# Reading a Nanobody Interface Residue by Residue: The DUF5659 Domain Protein

The target is a DUF5659 domain-containing protein from Bacillales, and the binder is a nanobody. Residues are numbered sequentially along each chain shown.

Target sequence: MKEHDHFLIEKDQIDELLNDGFSIGGVSENLEGTFVRFQKEAETFTLHLESPDARKYFAFLLKQRAASASSESLS

Starting nanobody sequence: QVQLVESGGALVQPGGSLRLSCAASGFGSGPHLMRWYRQAPGKEREWVAGMLSGGHNTSYEDSVKGRFTISRDDARNTVYLQMNSLKPEDTAVYYCNVRRGTDYWGQGTQVTVSS

Predicted starting complex, target first:
């Protein structure tokens, strides 16, 4: 299967959870990839991000969320 | 027009099995988390299970883990709930749910587990 399709699937899953209002409850990384635990009340999903581009996308989102939290008081 | 249609509800004995289906239409392309909820008489609707697009990521409410299995057929835009080892406390109307800006619900399908 193509790496681009794998990235898009993983990206869509991240977006799906964040848009549905899940929060990030934990992150771990190892040689097999990035494991992200998403939580919303009783619902829990752990995504195993294997594609390099999805791991970069997730890292970018974390940076954006930290920046947005800091700039909230400036707006 | 978004529609969710549940089916497969029935009367079964404790320990029995049942498979629910939910056919979704009108959502267009794009990822969507599909969920099952249930509502017993006099109780609030409670989440049961959910599954992300892509066919692998699932989540279950604690009381149904190991007994219920959610699956989906993205080509048919259908989600399933395989219910094994059914108990009287599983008796409820089961609802399929998708959120796209707002929550969309089906009509529900009645599951009754009674000796």
């Amino acid at each position: 299967m193509k790496e681009h399709d794998h990235f898009l699937i993983e990206k869509d899953q991240i977006d799906e959870l964040l848009n549905d209002g899940f929060s990030i409850g934990g992150v771990s990384e190892n040689l097999e990839g990035t494991f992200v635990r998403f939580q919303k009340e009783a619902e829990t999903f752990t995504l195993h991000l294997e594609s390099p581009d999805a791991r970069k996308y997730f890292a970018f989102l974390l940076k954006q969320r930290a920046a947005s939290a800091s700039s909230e008081s400036l707006s | 027009q978004v529609q969710l249609v549940e089916s497969g509800g029935a009367l079964v004995q404790p320990g029995g099995s049942l498979r629910l289906s939910c056919a979704a239409s009108g959502f267009g392309s794009g990822p969507h988390l599909m969920r099952w909820y249930r509502q017993a008489p006099g109780k609030e609707r409670e989440w049961v299970a959910g599954m992300l697009s892509g066919g692998h990521n699932t989540s279950y409410e604690d009381s149904v883990k190991g007994r219920f299995t959610i699956s989906r057929d993205d080509a048919r835009n259908t989600v399933y709930l395989q219910m094994n080892s059914l108990k009287p406390e599983d008796t409820a109307v089961y609802y399929c749910n998708v959120r796209r800006g707002t929550d969309y619900w089906g009509q529900g399908t009645q599951v009754t587990v009674s000796s």

All structures and outcomes below were computed; no change in binding was measured.

## 1. Positions 32, 33 and 99

The first mutant combined H to I at position 32 and L to I at position 33, both in CDR1, with R to K at position 99 in CDR3. In the starting binder, H32 made only slight contact with target E16. L33 lay against target F22 and F45, and its backbone hydrogen-bonded to target E16. R99 formed a salt bridge with target D20 but sat near the like-charged target K40.

Predicted binding went up relative to the starting design, so all three swaps were carried forward into a new reference. I32 now rested against target D12, Q13 and E16, while I33 turned to target E16, L17 and D20. K99 formed salt bridges with both target E16 and D20. A likely reason is that lysine kept the positive charge this acidic patch suits, though the three swaps share the credit.

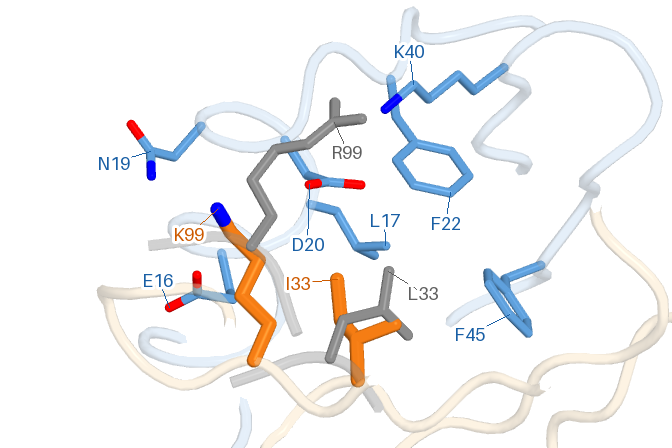
L33I and R99K in close-up, near target E16, L17, D20 and F45, with the old side chains gray, the new ones orange and the target's residues blue. Each close-up shows one of several predicted models, with close polar atoms joined by dashes; a bond that most other predictions lack is treated as absent in the text.

## 2. Positions 32, 50 and 52

The next mutant carried I to R at position 32 in CDR1, with G to Q at position 50 and L to Y at position 52, both in CDR2. In the reference, I32 lay along target D12, Q13 and E16, G50 grazed target E43 and F45, and L52 sat against target L17 and F45.

The three swaps were predicted to destabilize the complex strongly, and the reference stayed in place. The model gave no dependable placement of the mutant, so its contacts cannot be described. One possible reason is bulk: all three new side chains are larger than those they replaced.

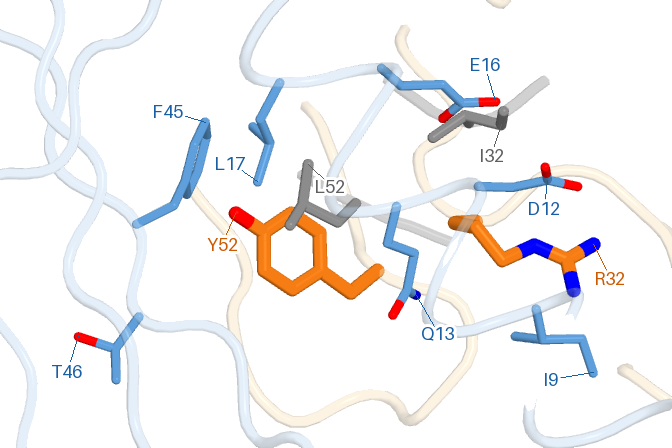
I32R and L52Y in close-up, with target D12, E16, L17 and F45 among the residues drawn.

## 3. Positions 30, 53 and 103

This mutant had G to P at position 30 in CDR1, S to N at position 53 in CDR2, and D to S at position 103 in CDR3. G30 had no lasting contact with the target. S53 hydrogen-bonded to target Q13 through both its backbone and its side chain. D103 sat near target D20, which is also negative.

The swaps were predicted to make the nanobody a better binder than the reference, and all three were kept. N53 held both hydrogen bonds to target Q13, and P30 still touched nothing. S103 made no steady contact, but the clash of like charges with target D20 was gone, which may have helped. K99 also gained a hydrogen bond to target N19. No single swap can be given the credit.

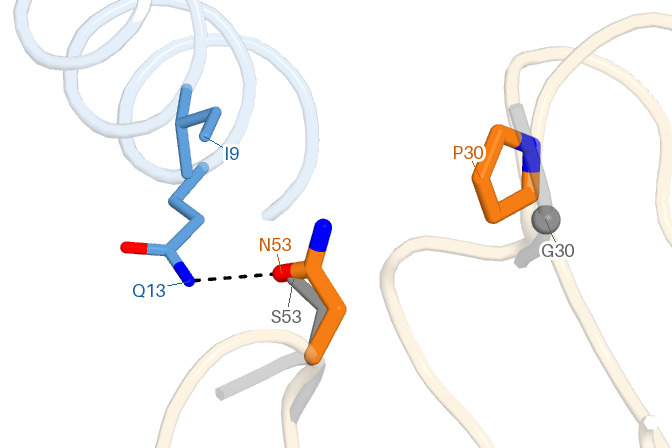
S53N and G30P in close-up, with target I9 and Q13 drawn.

## 4. Positions 35, 52, 53 and 58

Four swaps came together: R to L at position 35 in CDR1, and L to I at position 52, N to M at position 53 and T to R at position 58 in CDR2. R35 formed salt bridges with target D20 and E43. L52 sat against target L17 and F45, N53 held target Q13 by backbone and side chain, and T58 brushed target T44 and F45.

Predicted binding fell far below the reference, which was retained. I52 spread across target Q13, L17, F45 and L47, but L35 now lay against target F45 and both of R35's salt bridges were lost. M53 kept only its backbone bond, and R58 found no steady partner. The likeliest cost is the lost charge pairing at position 35, although the swaps were not tested separately.

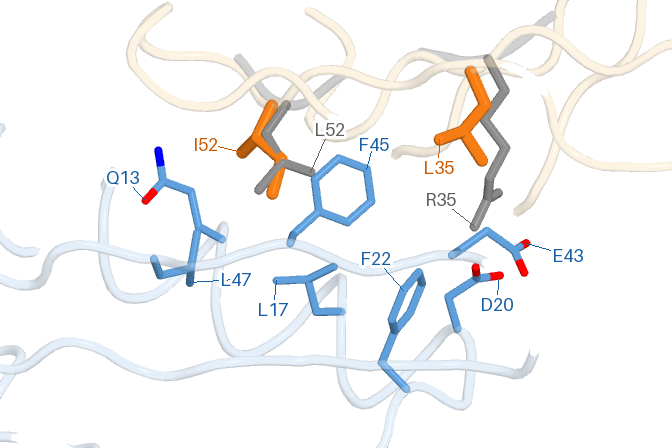
L52I and R35L in close-up, with target L17, D20, E43, F45 and L47 among the residues drawn.

## 5. Positions 50, 52 and 100

Here G to V at position 50 and L to W at position 52 changed CDR2, while R to H at position 100 changed CDR3. G50 lightly touched target F45, L52 lay against target L17 and F45, and R100 formed a salt bridge with target D12.

The expected effect was a large destabilization of the complex, and the reference was unchanged. No reliable pose came out of the modelling, so there are no new contacts to interpret. Histidine carries a positive charge less dependably than arginine, which may have weakened the pairing with target D12, but the two bulkier CDR2 residues are equally open to suspicion.

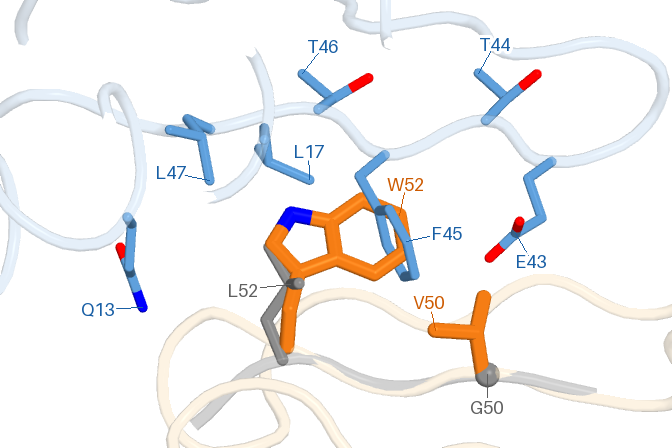
L52W and G50V laid onto the reference pose, with target L17, F45 and L47 among the residues drawn.

## 6. Positions 33, 52 and 101

This mutant joined I to V at position 33 in CDR1, L to F at position 52 in CDR2 and G to S at position 101 in CDR3. I33 lay against target E16 and D20, L52 against target L17 and F45, and the backbone of G101 hydrogen-bonded to target E16.

It was predicted to be a poorer binder than the reference, so none of the swaps was kept. The whole pose shifted. F52 gained contact with target Q13 and L47, but V33 moved over to target F45 and S101 lost the bond to target E16. The wider reach of F52 evidently did not make up for the rest, and the shifted pose prevents a finer assignment.

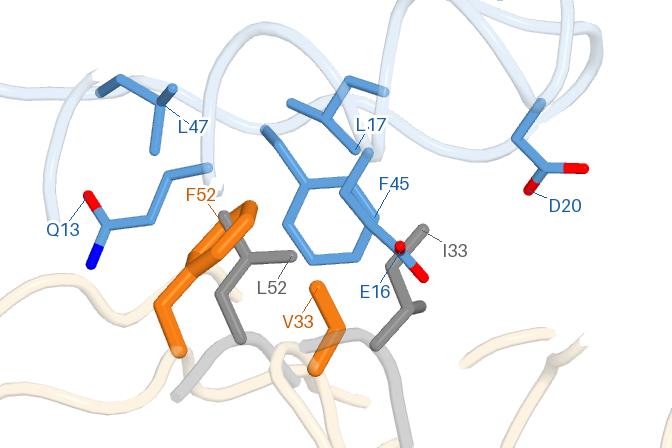
L52F and I33V in close-up, with target E16, L17, D20, F45 and L47 among the residues drawn.

## 7. Positions 35, 58, 59 and 101

The swaps were R to K at position 35 in CDR1, T to V at position 58 and S to G at position 59 in CDR2, and G to S at position 101 in CDR3. R35 paired with target D20 and E43, and T58 skimmed target T44 and F45. The side chain of S59 hydrogen-bonded to the backbone of target T44, and G101's backbone bonded to target E16.

Computed binding was far down against the reference, which stood. K35 preserved both salt bridges, so its listed contacts do not explain the drop. G59 has no side chain to bond with target T44, S101 lost the bond to target E16, and R100 lost its salt bridge with target D12. Those losses together are a reasonable explanation.

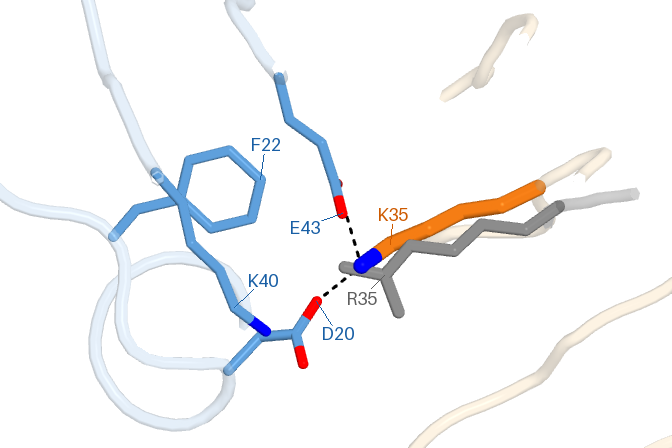
R35K in close-up, with target D20, F22, K40 and E43 drawn.

## 8. Positions 52, 99 and 101

This mutant paired L to M at position 52 in CDR2 with K to R at position 99 and G to L at position 101 in CDR3. L52 rested on target L17 and F45. K99 had salt bridges with target E16 and D20 and a hydrogen bond to target N19, and G101 held target E16 through its backbone.

The modelled complex was destabilized, and the reference was kept. M52 reached target Q13 and L47 as well, yet R99 kept only the salt bridge with target D20 and again sat near target K40. L101 lost its backbone bond, and R100 its salt bridge. The thinner polar network probably outweighed the extra contact at position 52.

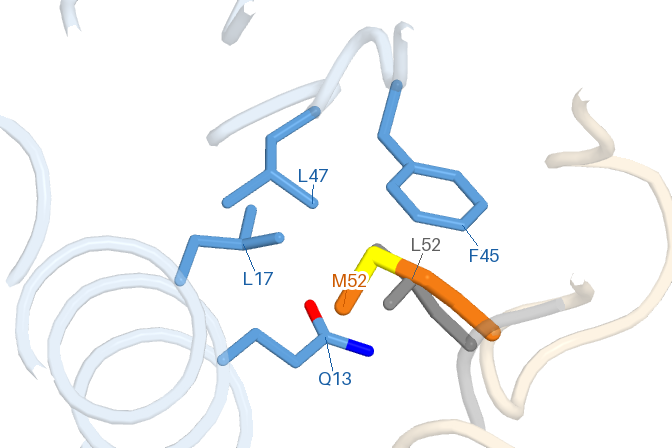
L52M in close-up, with target Q13, L17, F45 and L47 drawn.

## 9. Positions 52, 55, 57 and 58

All four swaps fell in CDR2: L to I at position 52, G to S at position 55, N to A at position 57 and T to L at position 58. L52 sat on target L17 and F45, and G55 had no steady contact. N57 lay against target F45 and hydrogen-bonded to the backbone of target T46, while T58 only skimmed target T44 and F45.

The mutant was predicted to be a better binder than the reference, and all four swaps were carried forward. I52 covered target Q13, L17, F45 and L47. A57 gave up its hydrogen bond but stayed against target F45, S55 lightly met target Q13 and L47, and L58 touched what T58 had. G54's backbone gained a bond to target Q13 as N53's side chain lost one. Broader nonpolar contact by I52 is a plausible contributor; the same swap had appeared in the fourth mutant, but there alongside R35L.

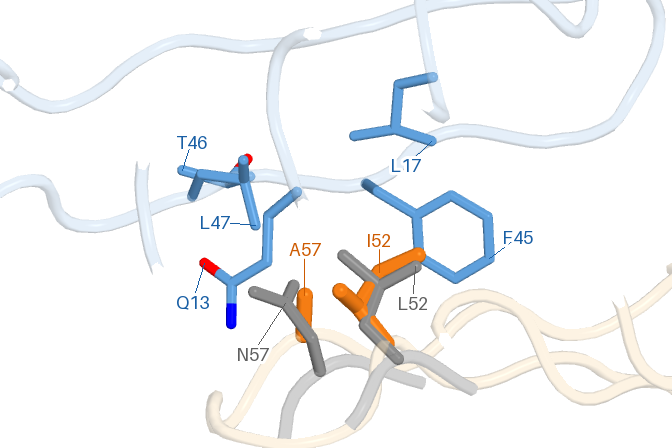
L52I and N57A in close-up, with target Q13, L17, F45, T46 and L47 drawn.

## 10. Positions 32, 35 and 58

I to V at position 32 and R to H at position 35 altered CDR1, and L to F at position 58 altered CDR2. I32 lay along target D12, Q13 and E16, R35 bridged target D20 and E43, and L58 made slight contact with target T44 and F45.

Binding was predicted to be far down, and the reference remained. V32 lost touch with target D12, and F58 did no more than L58. H35 kept a hydrogen bond to target E43 but neither salt bridge, and K99 lost its own with target D20. Weakened charge pairing around target D20 is the most likely reason.

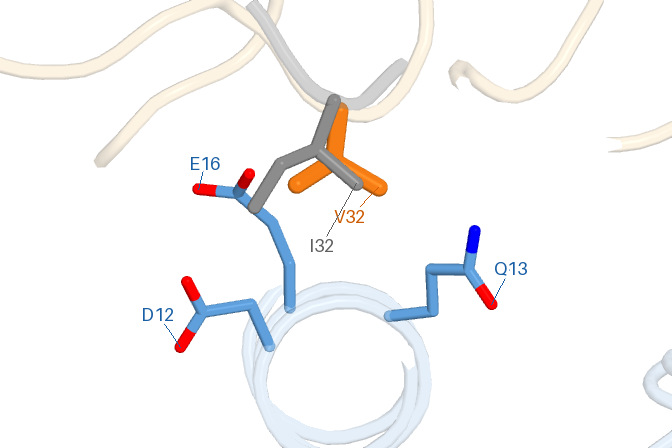
I32V in close-up, with target D12, Q13 and E16 drawn.

## 11. Positions 35, 52 and 53

The swaps were R to A at position 35 in CDR1, with I to L at position 52 and N to T at position 53 in CDR2. R35 supplied salt bridges to target D20 and E43, I52 touched target Q13, L17, F45 and L47, and N53's backbone bonded to target Q13.

The combination was predicted to destabilize the complex severely, so the reference held. A35 reached nothing, L52 retreated to target L17 and F45, and T53 lost its bond, though S55 picked up bonds to target Q13. Alanine is too short and uncharged to replace arginine, which probably accounts for much of the loss.

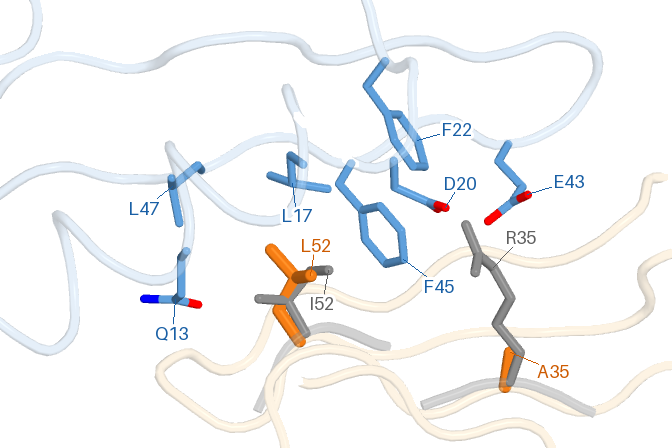
I52L and R35A in close-up, with target L17, D20, E43, F45 and L47 among the residues drawn.

## 12. Positions 35, 58 and 100

This mutant had R to L at position 35 in CDR1, L to P at position 58 in CDR2 and R to N at position 100 in CDR3. R35 paired with target D20 and E43, L58 brushed target T44 and F45, and R100 paired with target D12.

It was predicted to be a much poorer binder than the reference, which was retained. L35 settled on target F45, P58 lost contact, and N100 barely met target E16. Two positive charges facing acidic target residues had gone, a likely cause of the fall.

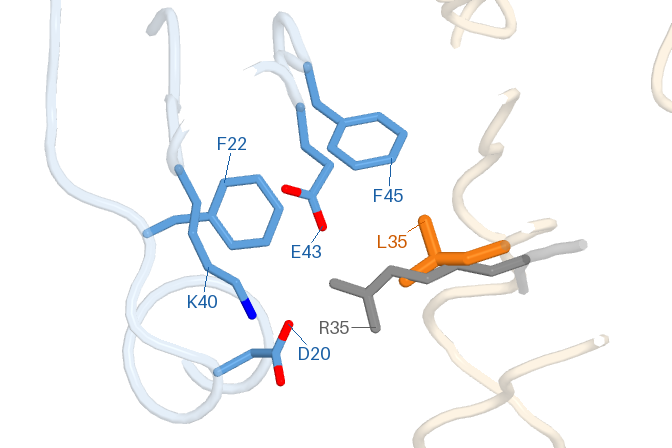
R35L in close-up, with target D20, F22, K40, E43 and F45 drawn.

## 13. Positions 32, 52, 100 and 101

I to S at position 32 in CDR1 was joined by I to R at position 52 in CDR2, and by R to K at position 100 and G to K at position 101 in CDR3. I32 and I52 made nonpolar contacts, the former with target D12, Q13 and E16, the latter with target Q13, L17, F45 and L47. R100 paired with target D12, and G101's backbone bonded to target E16.

Modelled binding dropped far below the reference, and nothing was adopted. The predicted pose was too uncertain to read. Putting a charge at position 52, beside target L17 and F45, is a probable problem, but the other swaps cannot be cleared.

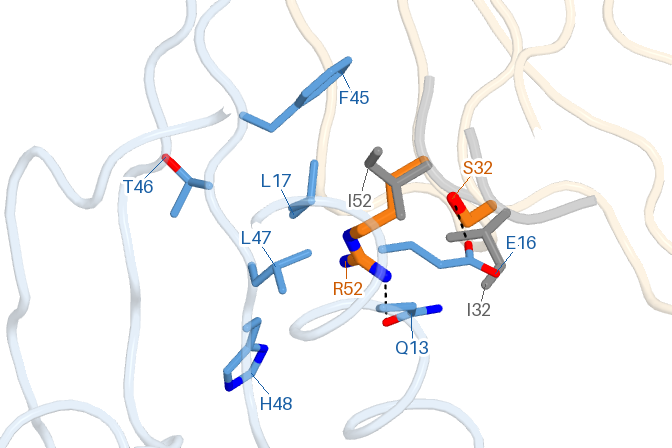
I52R and I32S in close-up, with target Q13, E16, L17, F45 and L47 among the residues drawn.

## 14. Positions 32, 35 and 59

The swaps were I to Y at position 32 and R to N at position 35 in CDR1, and S to T at position 59 in CDR2. I32 contacted target D12, Q13 and E16, R35 bridged target D20 and E43, and S59's side chain bonded to the backbone of target T44 while resting on target F45.

A strong destabilization of the complex was predicted, leaving the reference as before. The model could not settle on a pose. Asparagine is uncharged and cannot form R35's salt bridges, which offers one likely reason.

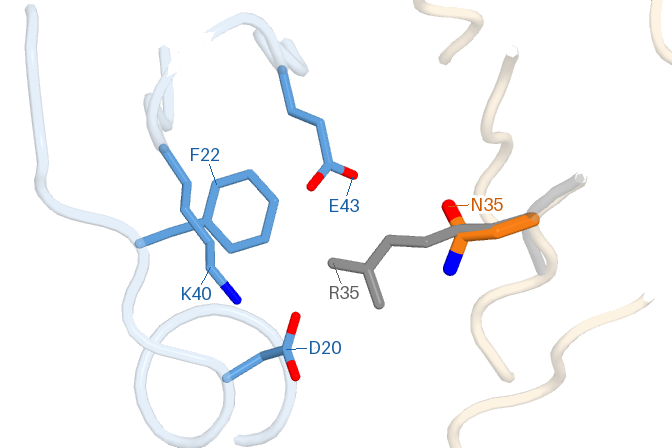
R35N laid onto the reference pose, with target D20, F22, K40 and E43 drawn.

## 15. Positions 58, 59 and 100

L to G at position 58 and S to R at position 59 changed CDR2, and R to Q at position 100 changed CDR3. L58 made light contact with target T44 and F45, S59 bonded to target T44's backbone and lay on F45, and R100 paired with target D12.

The result was predicted to be a far poorer binder than the reference, which stayed. R59 still lay against target T44 and F45 but without the hydrogen bond. G58 touched nothing steadily, and Q100 only grazed target E16. Losing the charge at position 100 and the bond at position 59 may both have contributed.

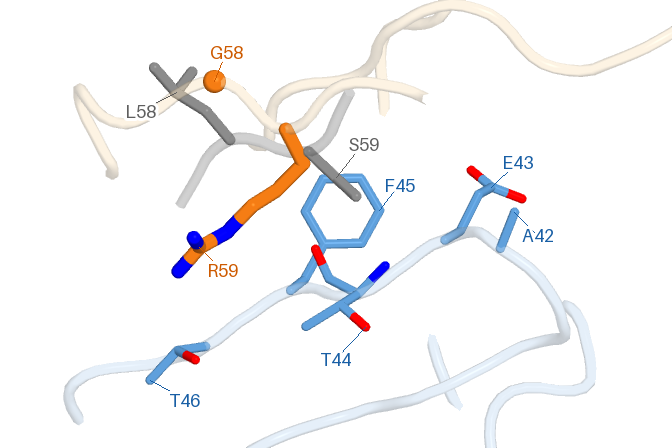
S59R and L58G in close-up, with target E43, T44, F45 and T46 among the residues drawn.

## 16. Positions 32, 58 and 59

This mutant carried I to F at position 32 in CDR1, with L to V at position 58 and S to R at position 59 in CDR2. I32 lay on target D12, Q13 and E16, L58 skimmed target T44 and F45, and S59 bonded to the backbone of target T44.

Predicted binding was again far down, and the reference did not change. With no credible pose, the contacts cannot explain why. Arginine is much larger than serine, so crowding at position 59 is possible.

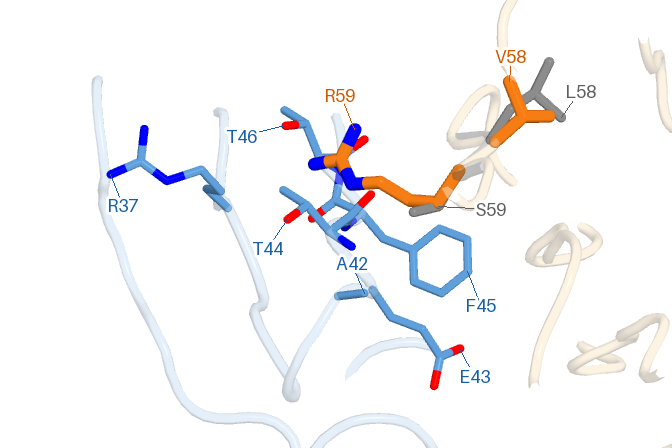
S59R and L58V laid onto the reference pose, with target A42, T44, F45 and T46 among the residues drawn.

## 17. Positions 33, 53, 55 and 59

I to Q at position 33 in CDR1 came with N to E at position 53, S to R at position 55 and S to G at position 59 in CDR2. I33 sat against target E16, L17 and D20, and N53's backbone bonded to target Q13. S55 lightly touched target Q13 and L47, and S59 held target T44's backbone.

The complex was predicted to be greatly destabilized, and the reference was kept. No pose could be trusted. Glycine at position 59 removes a bonding side chain, and glutamine at position 33 puts a polar group where a nonpolar one had packed; either could matter.

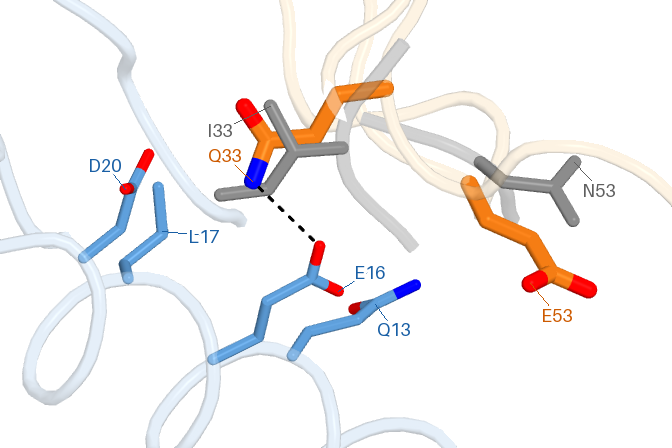
I33Q and N53E in close-up, with target Q13, E16, L17 and D20 drawn.

## 18. Positions 35, 50, 55 and 101

The swaps were R to E at position 35 in CDR1, G to I at position 50 and S to I at position 55 in CDR2, and G to N at position 101 in CDR3. R35 paired with target D20 and E43, G50 and S55 made only slight contacts, and G101's backbone bonded to target E16.

This was predicted to be a far poorer binder than the reference, which persisted. The modelled placement was unreliable. Reversing the charge at position 35 would set glutamate against two acidic target residues, a likely source of repulsion.

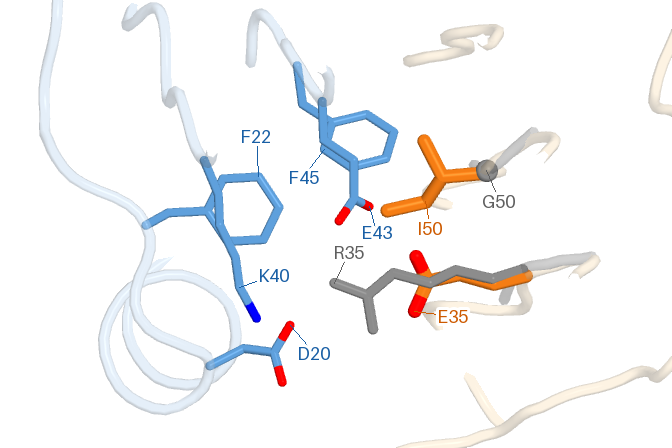
R35E and G50I laid onto the reference pose, with target D20, K40, E43 and F45 among the residues drawn.

## 19. Positions 52, 54, 100 and 101

This mutant had I to Y at position 52 and G to V at position 54 in CDR2, and R to M at position 100 and G to S at position 101 in CDR3. I52 lay on target Q13, L17, F45 and L47. The backbones of G54 and G101 bonded to target Q13 and E16, and R100 paired with target D12.

Binding was predicted to fall far below the reference, and no swap was kept. No usable pose emerged. Methionine cannot replace arginine's charge opposite target D12, which is one likely reason among several.

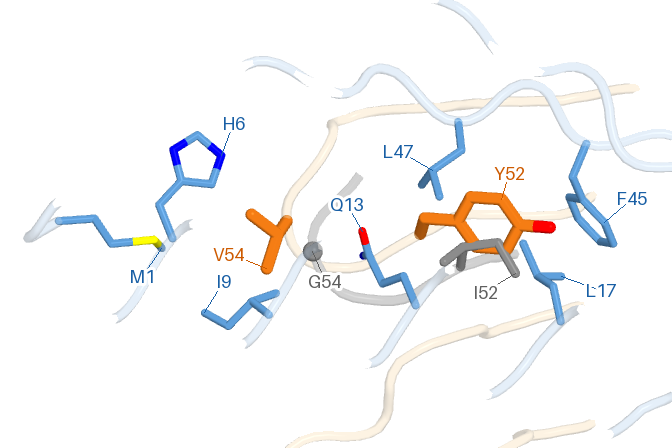
I52Y and G54V in close-up, with target Q13, L17, F45 and L47 among the residues drawn.

## The best design

The ninth mutant remained the overall best, and it was predicted to bind far better than the starting nanobody.

Final nanobody sequence: QVQLVESGGALVQPGGSLRLSCAASGFGSPPIIMRWYRQAPGKEREWVAGMINGSHALSYEDSVKGRFTISRDDARNTVYLQMNSLKPEDTAVYYCNVKRGTSYWGQGTQVTVSS

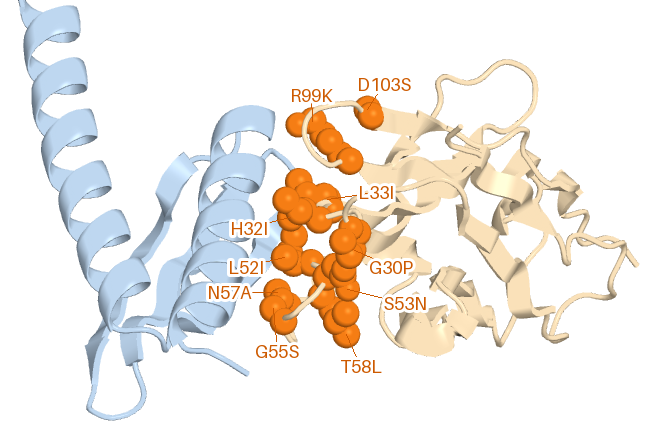
The whole final complex, with the target pale blue, the binder pale orange and the side chains that differ from the start shown as orange spheres.

## What this target wants from a binder

The predictions favor positive charge opposite the target's acidic residues. Position 35 calls for arginine, facing target D20 and E43: every replacement appeared in a far weaker mutant, including lysine, which kept the salt bridges but came with other swaps. Position 100 also favors arginine, opposite target D12. Position 99 favors lysine, which reached target E16 and D20.

Nonpolar, branched side chains suit positions 32, 33 and 52. Isoleucine at position 52 covers target Q13, L17, F45 and L47. Aromatic residues, methionine and arginine there all came with weaker predictions, so more contact alone is not enough.

Serine at position 59 is favored for its bond to the backbone of target T44. Glycine at positions 54 and 101 is favored where the backbone bonds to target Q13 and E16, and asparagine at position 53 also meets target Q13 through its backbone.

The things to avoid are lost or reversed charge at position 35, bulk at position 50, and a negative residue at position 103, near target D20. Since every mutant combined several swaps, these are leanings for each position, not isolated effects.